Student: The target is ADP-ribose pyrophosphatase YjhB (NUDIX family) from Kordiimonadaceae.

Target sequence: MRQDRDDRTAGEHPQNTIRPVLGVGAVALHDGKVLLIRRAKPPRKGEWSLPGGRVEPGETCRQAVIREVAEETGMTVRILRLIDVVDLIDHDTDGRLTYHYALADYEADVIGGTLTAASDALEAAFFDAAAAVHMPAAADTRRIIASVLKARGLLTDETEQTDGPTA

Starting minibinder: MYEEFSKETKKELREFAKELLKEVDNDEEVMDEFIERVLEKIKKEFGKSAYEKVSNFFYNVLKIGGKEGAKRIAKKILKEAK

Structure prediction before any mutation:
């Protein structure tokens, strides 16, 4: 289309300048164990979560999740499928948009690398199925991990009831 | 939720938010203190369940939005904790 379309919006800006921003996360597995990172910063400092972060300009979502896993954990992954997209949308009391984020979580297999916590992660580690479904504090994170583990036959109702990790 | 705090707590929350917006472009470490202070007020007033829900929301906002996410939290506080 012709460039003169851009002139039609030049003088008008939304009072709310918020645009949707996309993040990604990974449920990455190696030998039936789930890759998690331990957070360095609040909120939830010292708690375990999925590796992930913002999609940067010019990346596909798949490229972003591969990059984030490598940056935070040192691991190289192959992306298998999109698990879910979680919308993070909120408004103030006047009905104006205050946040608009989306988080796309992917299932992945670890295919290489050297486990090394870096970037904003204090630690990175693999957890067996019973531990992985209880370690993250966020209920949505636990649910997504559980769904992947059940689909792979690594979690049943009996193993889901186990209290935390094997020593 | 911020409009549900006591008048004194609302004043404290607005002070935290103003400090964040003033300083975060010069010193991003103020984000950590800001987030902790807000969450502590939520826990004290509304309990552990509210604390957990807001902590999860803030975690994702900051993971994706970083400094801009923190600014959005602060701006919402200033609007709602009047």
């Amino acid at each position: 289309m012709r460039q003169d379309r851009d002139d039609r919006t030049a003088g008008e800006h939304p009072q709310n300048t918020i645009r949707p921003v996309l993040g990604v996360g990974a449920v990455a597995l190696h030998d039936g164990k789930v890759l998690l990172i331990r957070r360095a910063k609040p909120p939830r400092k010292g708690e375990w979560s999925l590796p992930g972060g913002r999609v940067e300009p010019g990346e596909t979502c798949r490229q972003a999740v591969i990059r984030e896993v490598a940056e935070e954990t040192g691991m190289t992954v192959r992306i298998l499928r999109l698990i879910d997209v979680v919308d993070l949308i909120d408004h103030d009391t006047d009905g104006r948009l205050t946040y608009h984020y989306a988080l796309a979580d992917y299932e992945a297999d670890v295919i290489g690398g050297t486990l090394t916590a870096a970037s904003d992660a204090l630690e990175a580690a693999f957890f067996d199925a019973a531990a992985a479904v209880h370690m993250p504090a966020a209920a949505d994170t636990r649910r997504i991990i559980a769904s992947v583990l059940k689909a792979r036959g690594l979690l049943t109702d009996e193993t889901e009831q186990t209290d935390g990790p094997t020593a | 939720m911020y409009e549900e705090f006591s008048k004194e707590t609302k004043k404290e929350l607005r002070e935290f938010a103003k400090e964040l917006l003033k300083e975060v472009d010069n010193d991003e470490e103020v984000m950590d203190e800001f987030i902790e202070r807000v969450l502590e007020k939520i826990k004290k007033e509304f309990g552990k369940s509210a604390y957990e829900k807001v902590s999860n929301f803030f975690y994702n906002v900051l993971k994706i939005g970083g400094k801009e996410g923190a600014k959005r939290i602060a701006k919402k506080i200033l609007k709602e904790a009047k």

All structures and effects here come from computation, not from experiment.

What does the first round's change, p.Glu80His in binder helix 4, do?

Tutor: The predicted effect is negative. Glu80 rests against target Thr93 and hydrogen-bonds to its backbone. Histidine bonds to target Asp92 instead, and binder Lys79 loses its packing against target Asp94. The new bond apparently does not repay those losses.

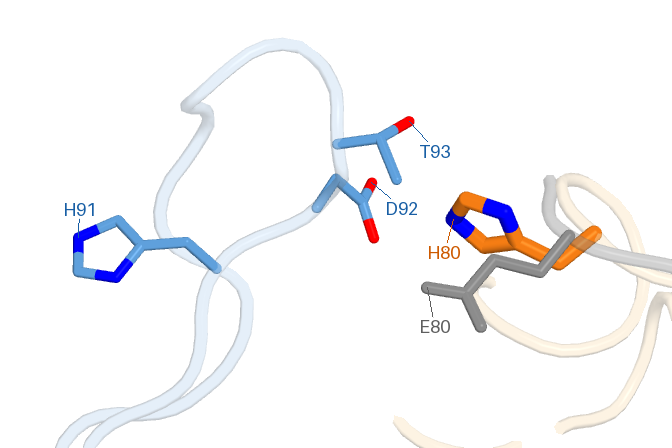
The p.Glu80His change, with the old side chain gray, the new one orange, and target His91, Asp92 and Thr93 blue. Here and below, any dashes link polar atoms that lie close in one sampled model; the text follows the consensus of the predictions, so the two can differ.

Student: And p.Ile73Phe, in the same helix?

Tutor: It ranks lower than the starting design. Isoleucine sits against target Tyr99, whereas phenylalanine only grazes it, so the larger ring seems a poorer fit.

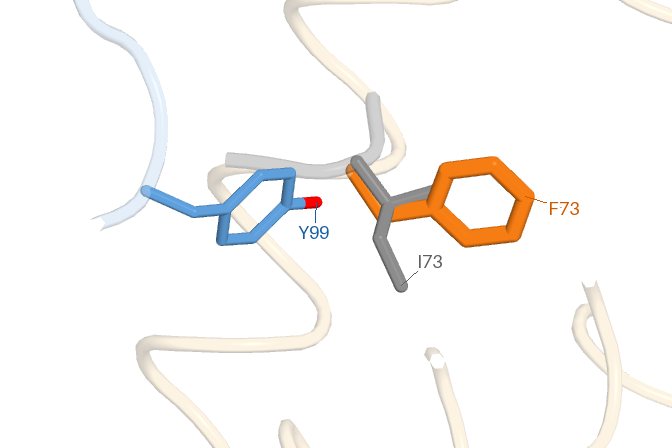
The p.Ile73Phe change beside target Tyr99.

Student: What about p.Phe57Arg in helix 3?

Tutor: It is predicted to be beneficial and becomes the running best. Phenylalanine lies against target Leu88 and Tyr99. Arginine keeps the Leu88 contact and hydrogen-bonds to Tyr99, suggesting that a long hydrocarbon stem with a polar tip suits this spot. Elsewhere, binder Glu28 gains a salt bridge to target Lys41, and binder Arg72 and Lys76 settle against target Thr98 and Asp90, respectively, although binder Ile73 eases away from Tyr99.

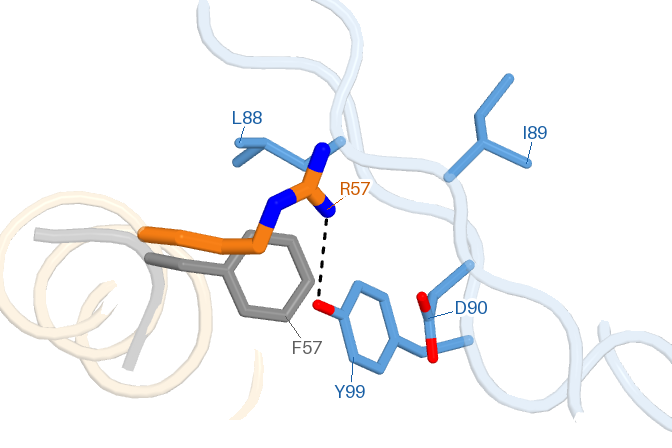
The p.Phe57Arg change among target Leu88, Ile89, Asp90 and Tyr99.

Student: With Arg57 carried forward, how does p.Lys63Trp in helix 3 fare?

Tutor: It ranks far lower. Lysine lies along target Gly52 and Gly53, but with tryptophan the binder cannot be placed reliably. A rigid double ring may not fit where a slender chain runs close to the target's backbone.

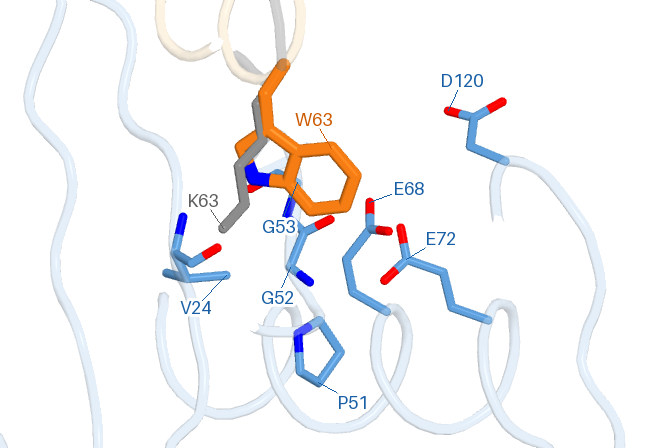
The p.Lys63Trp variant laid onto the earlier pose, near target Pro51, Gly52 and Gly53.

Student: What happens with p.Glu68Lys in helix 4?

Tutor: The predicted effect is strongly negative. Binder Glu68 only brushes target Tyr101, and lysine finds no lasting partner. Binder Ile35 loses contact with target Pro43, while target Arg44 loses a backbone hydrogen bond from binder Glu52 and packing from binder Ser55. The charge reversal may act indirectly, since local contacts do not explain the drop.

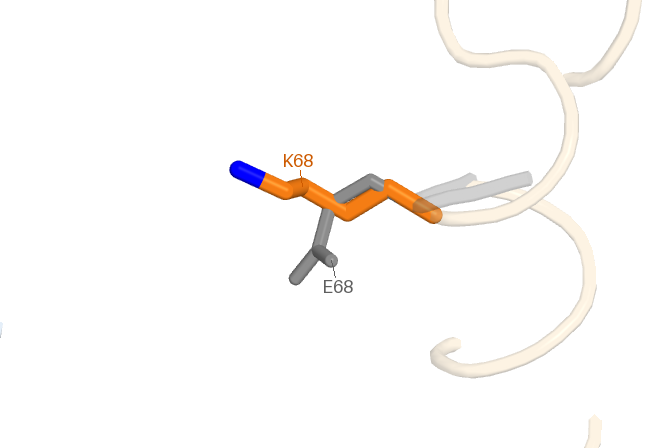
The p.Glu68Lys change, with no target residue close enough to draw.

Student: And p.Leu39Ile in helix 2?

Tutor: That is predicted to weaken binding greatly. Both side chains touch target Pro43, yet binder Glu52 loses its salt bridge to target Arg44, and binder Arg72 leaves target Thr98. Isoleucine branches nearer the backbone, which might shift how the helices sit.

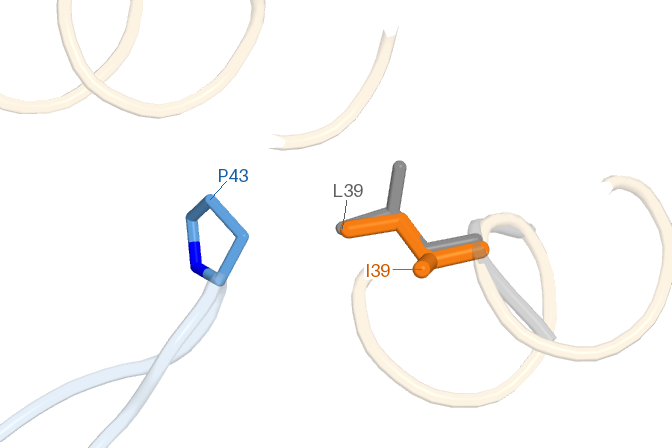
The p.Leu39Ile change next to target Pro43.

Student: How about p.Gly69Ile in helix 4?

Tutor: It is predicted to be highly deleterious. Glycine makes only glancing contact with target Tyr101, and the variant has no dependable bound arrangement. There is probably too little room for a branched side chain.

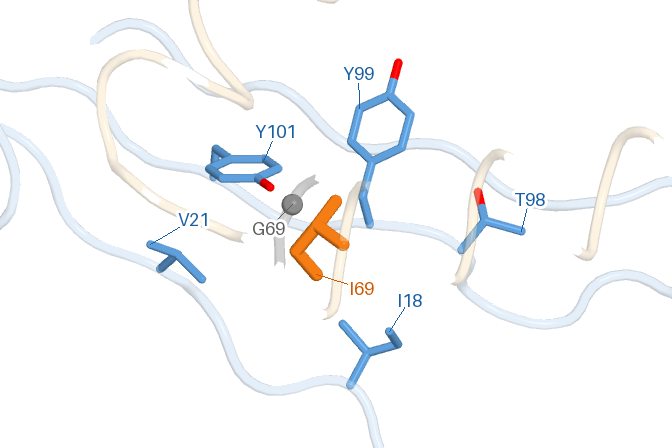
The p.Gly69Ile change with target Ile18, Val21, Tyr99 and Tyr101.

Student: What does p.Glu52Tyr in helix 3 do?

Tutor: It ranks much lower than the running best. Glu52 holds target Arg44 through a salt bridge and a backbone hydrogen bond. With tyrosine, the binder's placement becomes uncertain, plausibly because the negative charge that pairs with the arginine is gone.

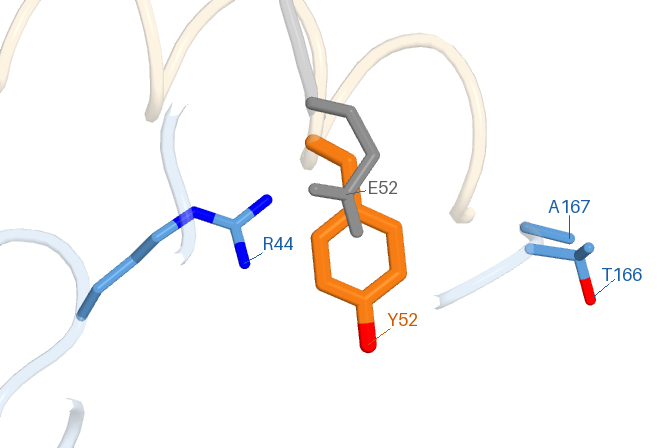
The p.Glu52Tyr change with target Arg44, Thr166 and Ala167.

Student: And p.Ile73Leu, back in helix 4?

Tutor: A large negative effect is predicted. Ile73 now hardly reaches target Tyr99, yet leucine leaves no trustworthy model of the complex. So faint a contact cannot explain this. Since phenylalanine also ranks lower, isoleucine's shape may matter for the binder's own packing.

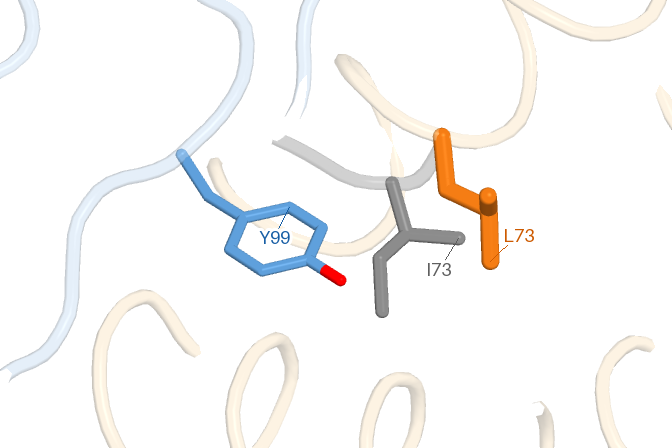
The p.Ile73Leu change beside target Tyr99.

Student: What comes of p.Asn60Leu in helix 3?

Tutor: It is predicted to strengthen binding, and it joins Arg57 in the running best. Asparagine touches target Leu88, while leucine reaches both Leu88 and Leu103. Replacing a polar amide with a hydrocarbon of similar size probably suits these target leucines, covering them without burying groups that need hydrogen bonds.

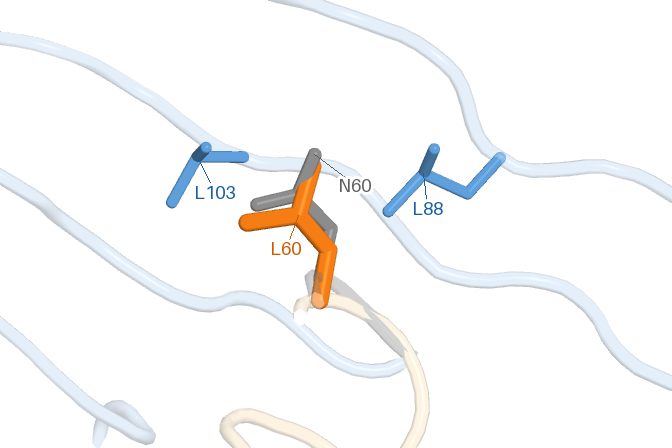
The p.Asn60Leu change with target Leu88 and Leu103.

Student: On that design, what about p.Ile64Pro in helix 3?

Tutor: The variant ranks far lower. Isoleucine nestles among target Val21, Gly23, Tyr101 and Leu103. Proline keeps only Val21 and Tyr101, though it adds a backbone hydrogen bond to target Arg54. Binder Lys76 also loses its packing against target Asp90. Proline likely fills the site less well and, lacking an amide hydrogen, may distort the helix.

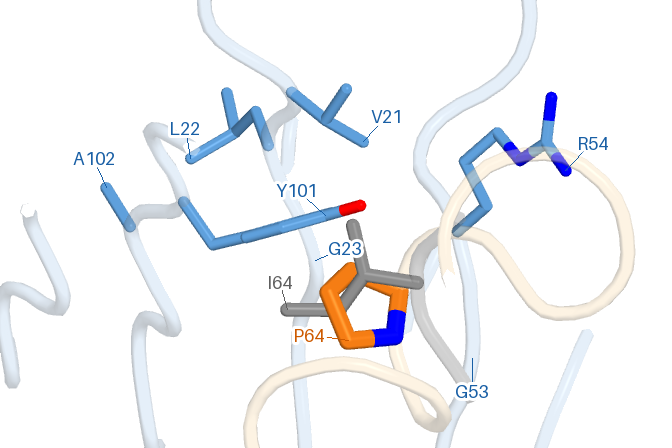
The p.Ile64Pro change among target Val21, Gly23, Arg54 and Tyr101.

Student: And p.Lys48Glu, in the same helix?

Tutor: It is predicted to be neutral, so the running best keeps Lys48. Neither residue has a persistent contact with the target, which may be why reversing this charge matters little.

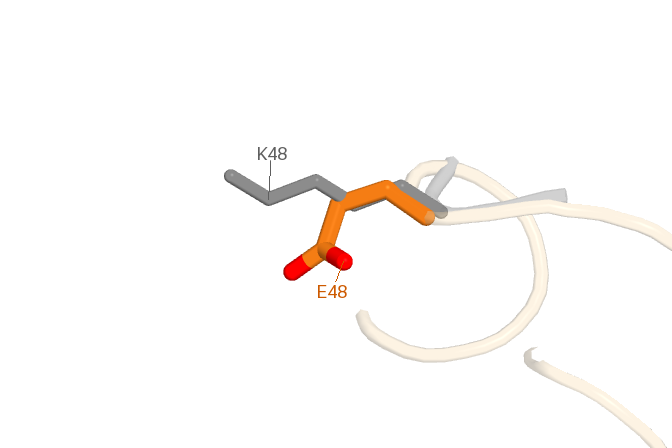
The p.Lys48Glu change, with no target residue near enough to show.

Student: How does p.Glu3Tyr, in a loop near the binder's N-terminus, turn out?

Tutor: It is predicted to be strongly deleterious. Glutamate just skims target Thr93, and tyrosine makes no stable contact. Binder Lys76 loses its packing against target Asp90 and its hydrogen bond to the backbone of target His91, and binder Lys79 no longer rests against target Asp94. This suggests an indirect disturbance of helix 4.

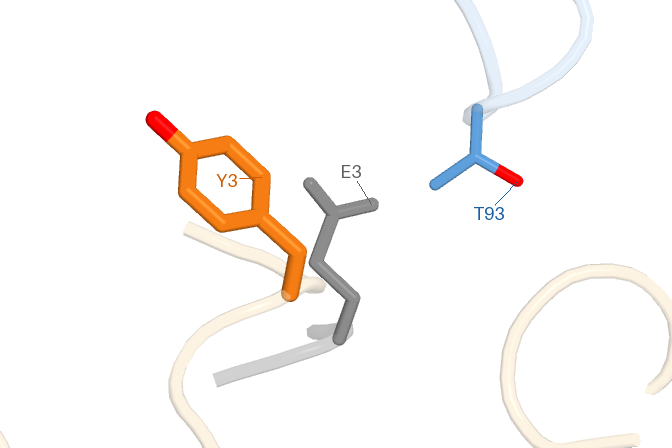
The p.Glu3Tyr change near target Thr93, with the old binder laid onto the new pose.

Student: What about p.Gly65Met in helix 3?

Tutor: Binding is predicted to weaken sharply. Glycine sits at the edge of contact with target Arg54 and Tyr101. Methionine reaches target Val21, and binder Asp32 gains packing against target Lys41. However, binder Arg57, Ile64 and Arg72 lose their packing against target Leu88, Leu103 and Tyr99, respectively. The added bulk may prop the binder away from the target's strands.

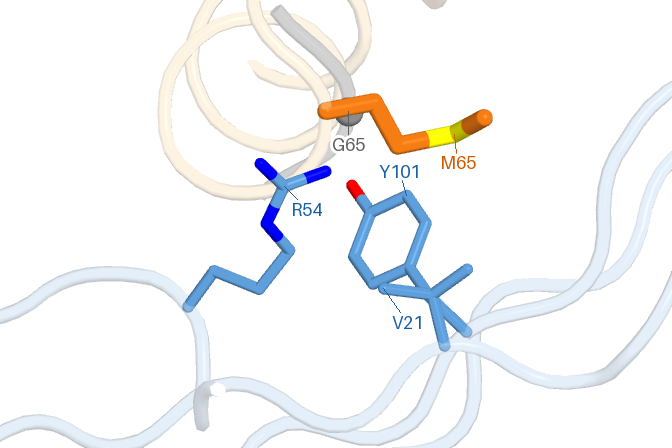
The p.Gly65Met change with target Val21, Arg54 and Tyr101.

Student: And p.Arg57Lys, also in helix 3?

Tutor: It ranks much lower. Arginine lies against target Leu88 and Tyr99 and hydrogen-bonds to the latter, whereas lysine only brushes target Asp90 and Tyr99. Binder Lys76 also loses contact with target Thr98. Positive charge alone seems insufficient: arginine's flat guanidinium group may offer both packing, as phenylalanine does, and a well-placed hydrogen bond.

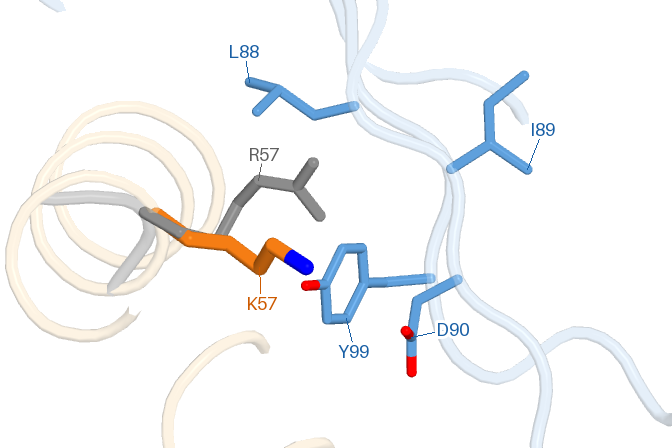
The p.Arg57Lys change among target Leu88, Ile89, Asp90 and Tyr99.

Student: Which design is best overall?

Tutor: The one carrying p.Phe57Arg and p.Asn60Leu. It ranks far higher than the start, and its interface is predicted with confidence.

Final sequence: MYEEFSKETKKELREFAKELLKEVDNDEEVMDEFIERVLEKIKKEFGKSAYEKVSNRFYLVLKIGGKEGAKRIAKKILKEAK

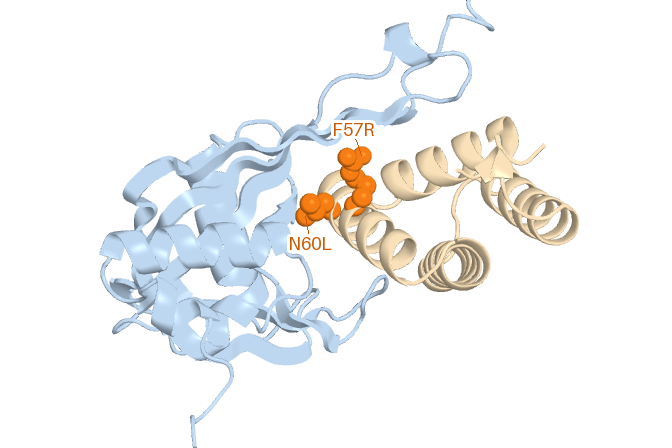
The whole final complex, with the target pale blue, the binder pale orange, and the side chains from p.Phe57Arg and p.Asn60Leu as orange spheres.

Student: So what does this target want from a binder?

Tutor: The predictions favor a hydrophobic face on helix 3, with binder Leu60, Val61 and Ile64 together covering target Val21, Leu88, Tyr99, Tyr101 and Leu103. Beside it, they favor arginine at binder position 57 to bond with target Tyr99, and a slender lysine at 63 along target Gly52 and Gly53. Binder Tyr59 hydrogen-bonds to target Ser49, though no round tests it.

Around this center, the modelled charges are complementary. Binder Glu28 and Asp32 pair with target Lys41, binder Glu52 with target Arg44, and binder Lys76 and Lys79 with target Asp90 and Asp94. Binder Leu39 is preferred against target Pro43, and binder Glu80 against target Thr93.

The predictions disfavor bulk at binder Gly65 and Gly69, proline at 64, and the aromatic replacements tried at 52, 63 and 73. They also argue against assuming that a similar side chain is harmless, as binder positions 39, 57 and 73 show, or that residues with little target contact, such as binder Glu3 and Glu68, are free to change.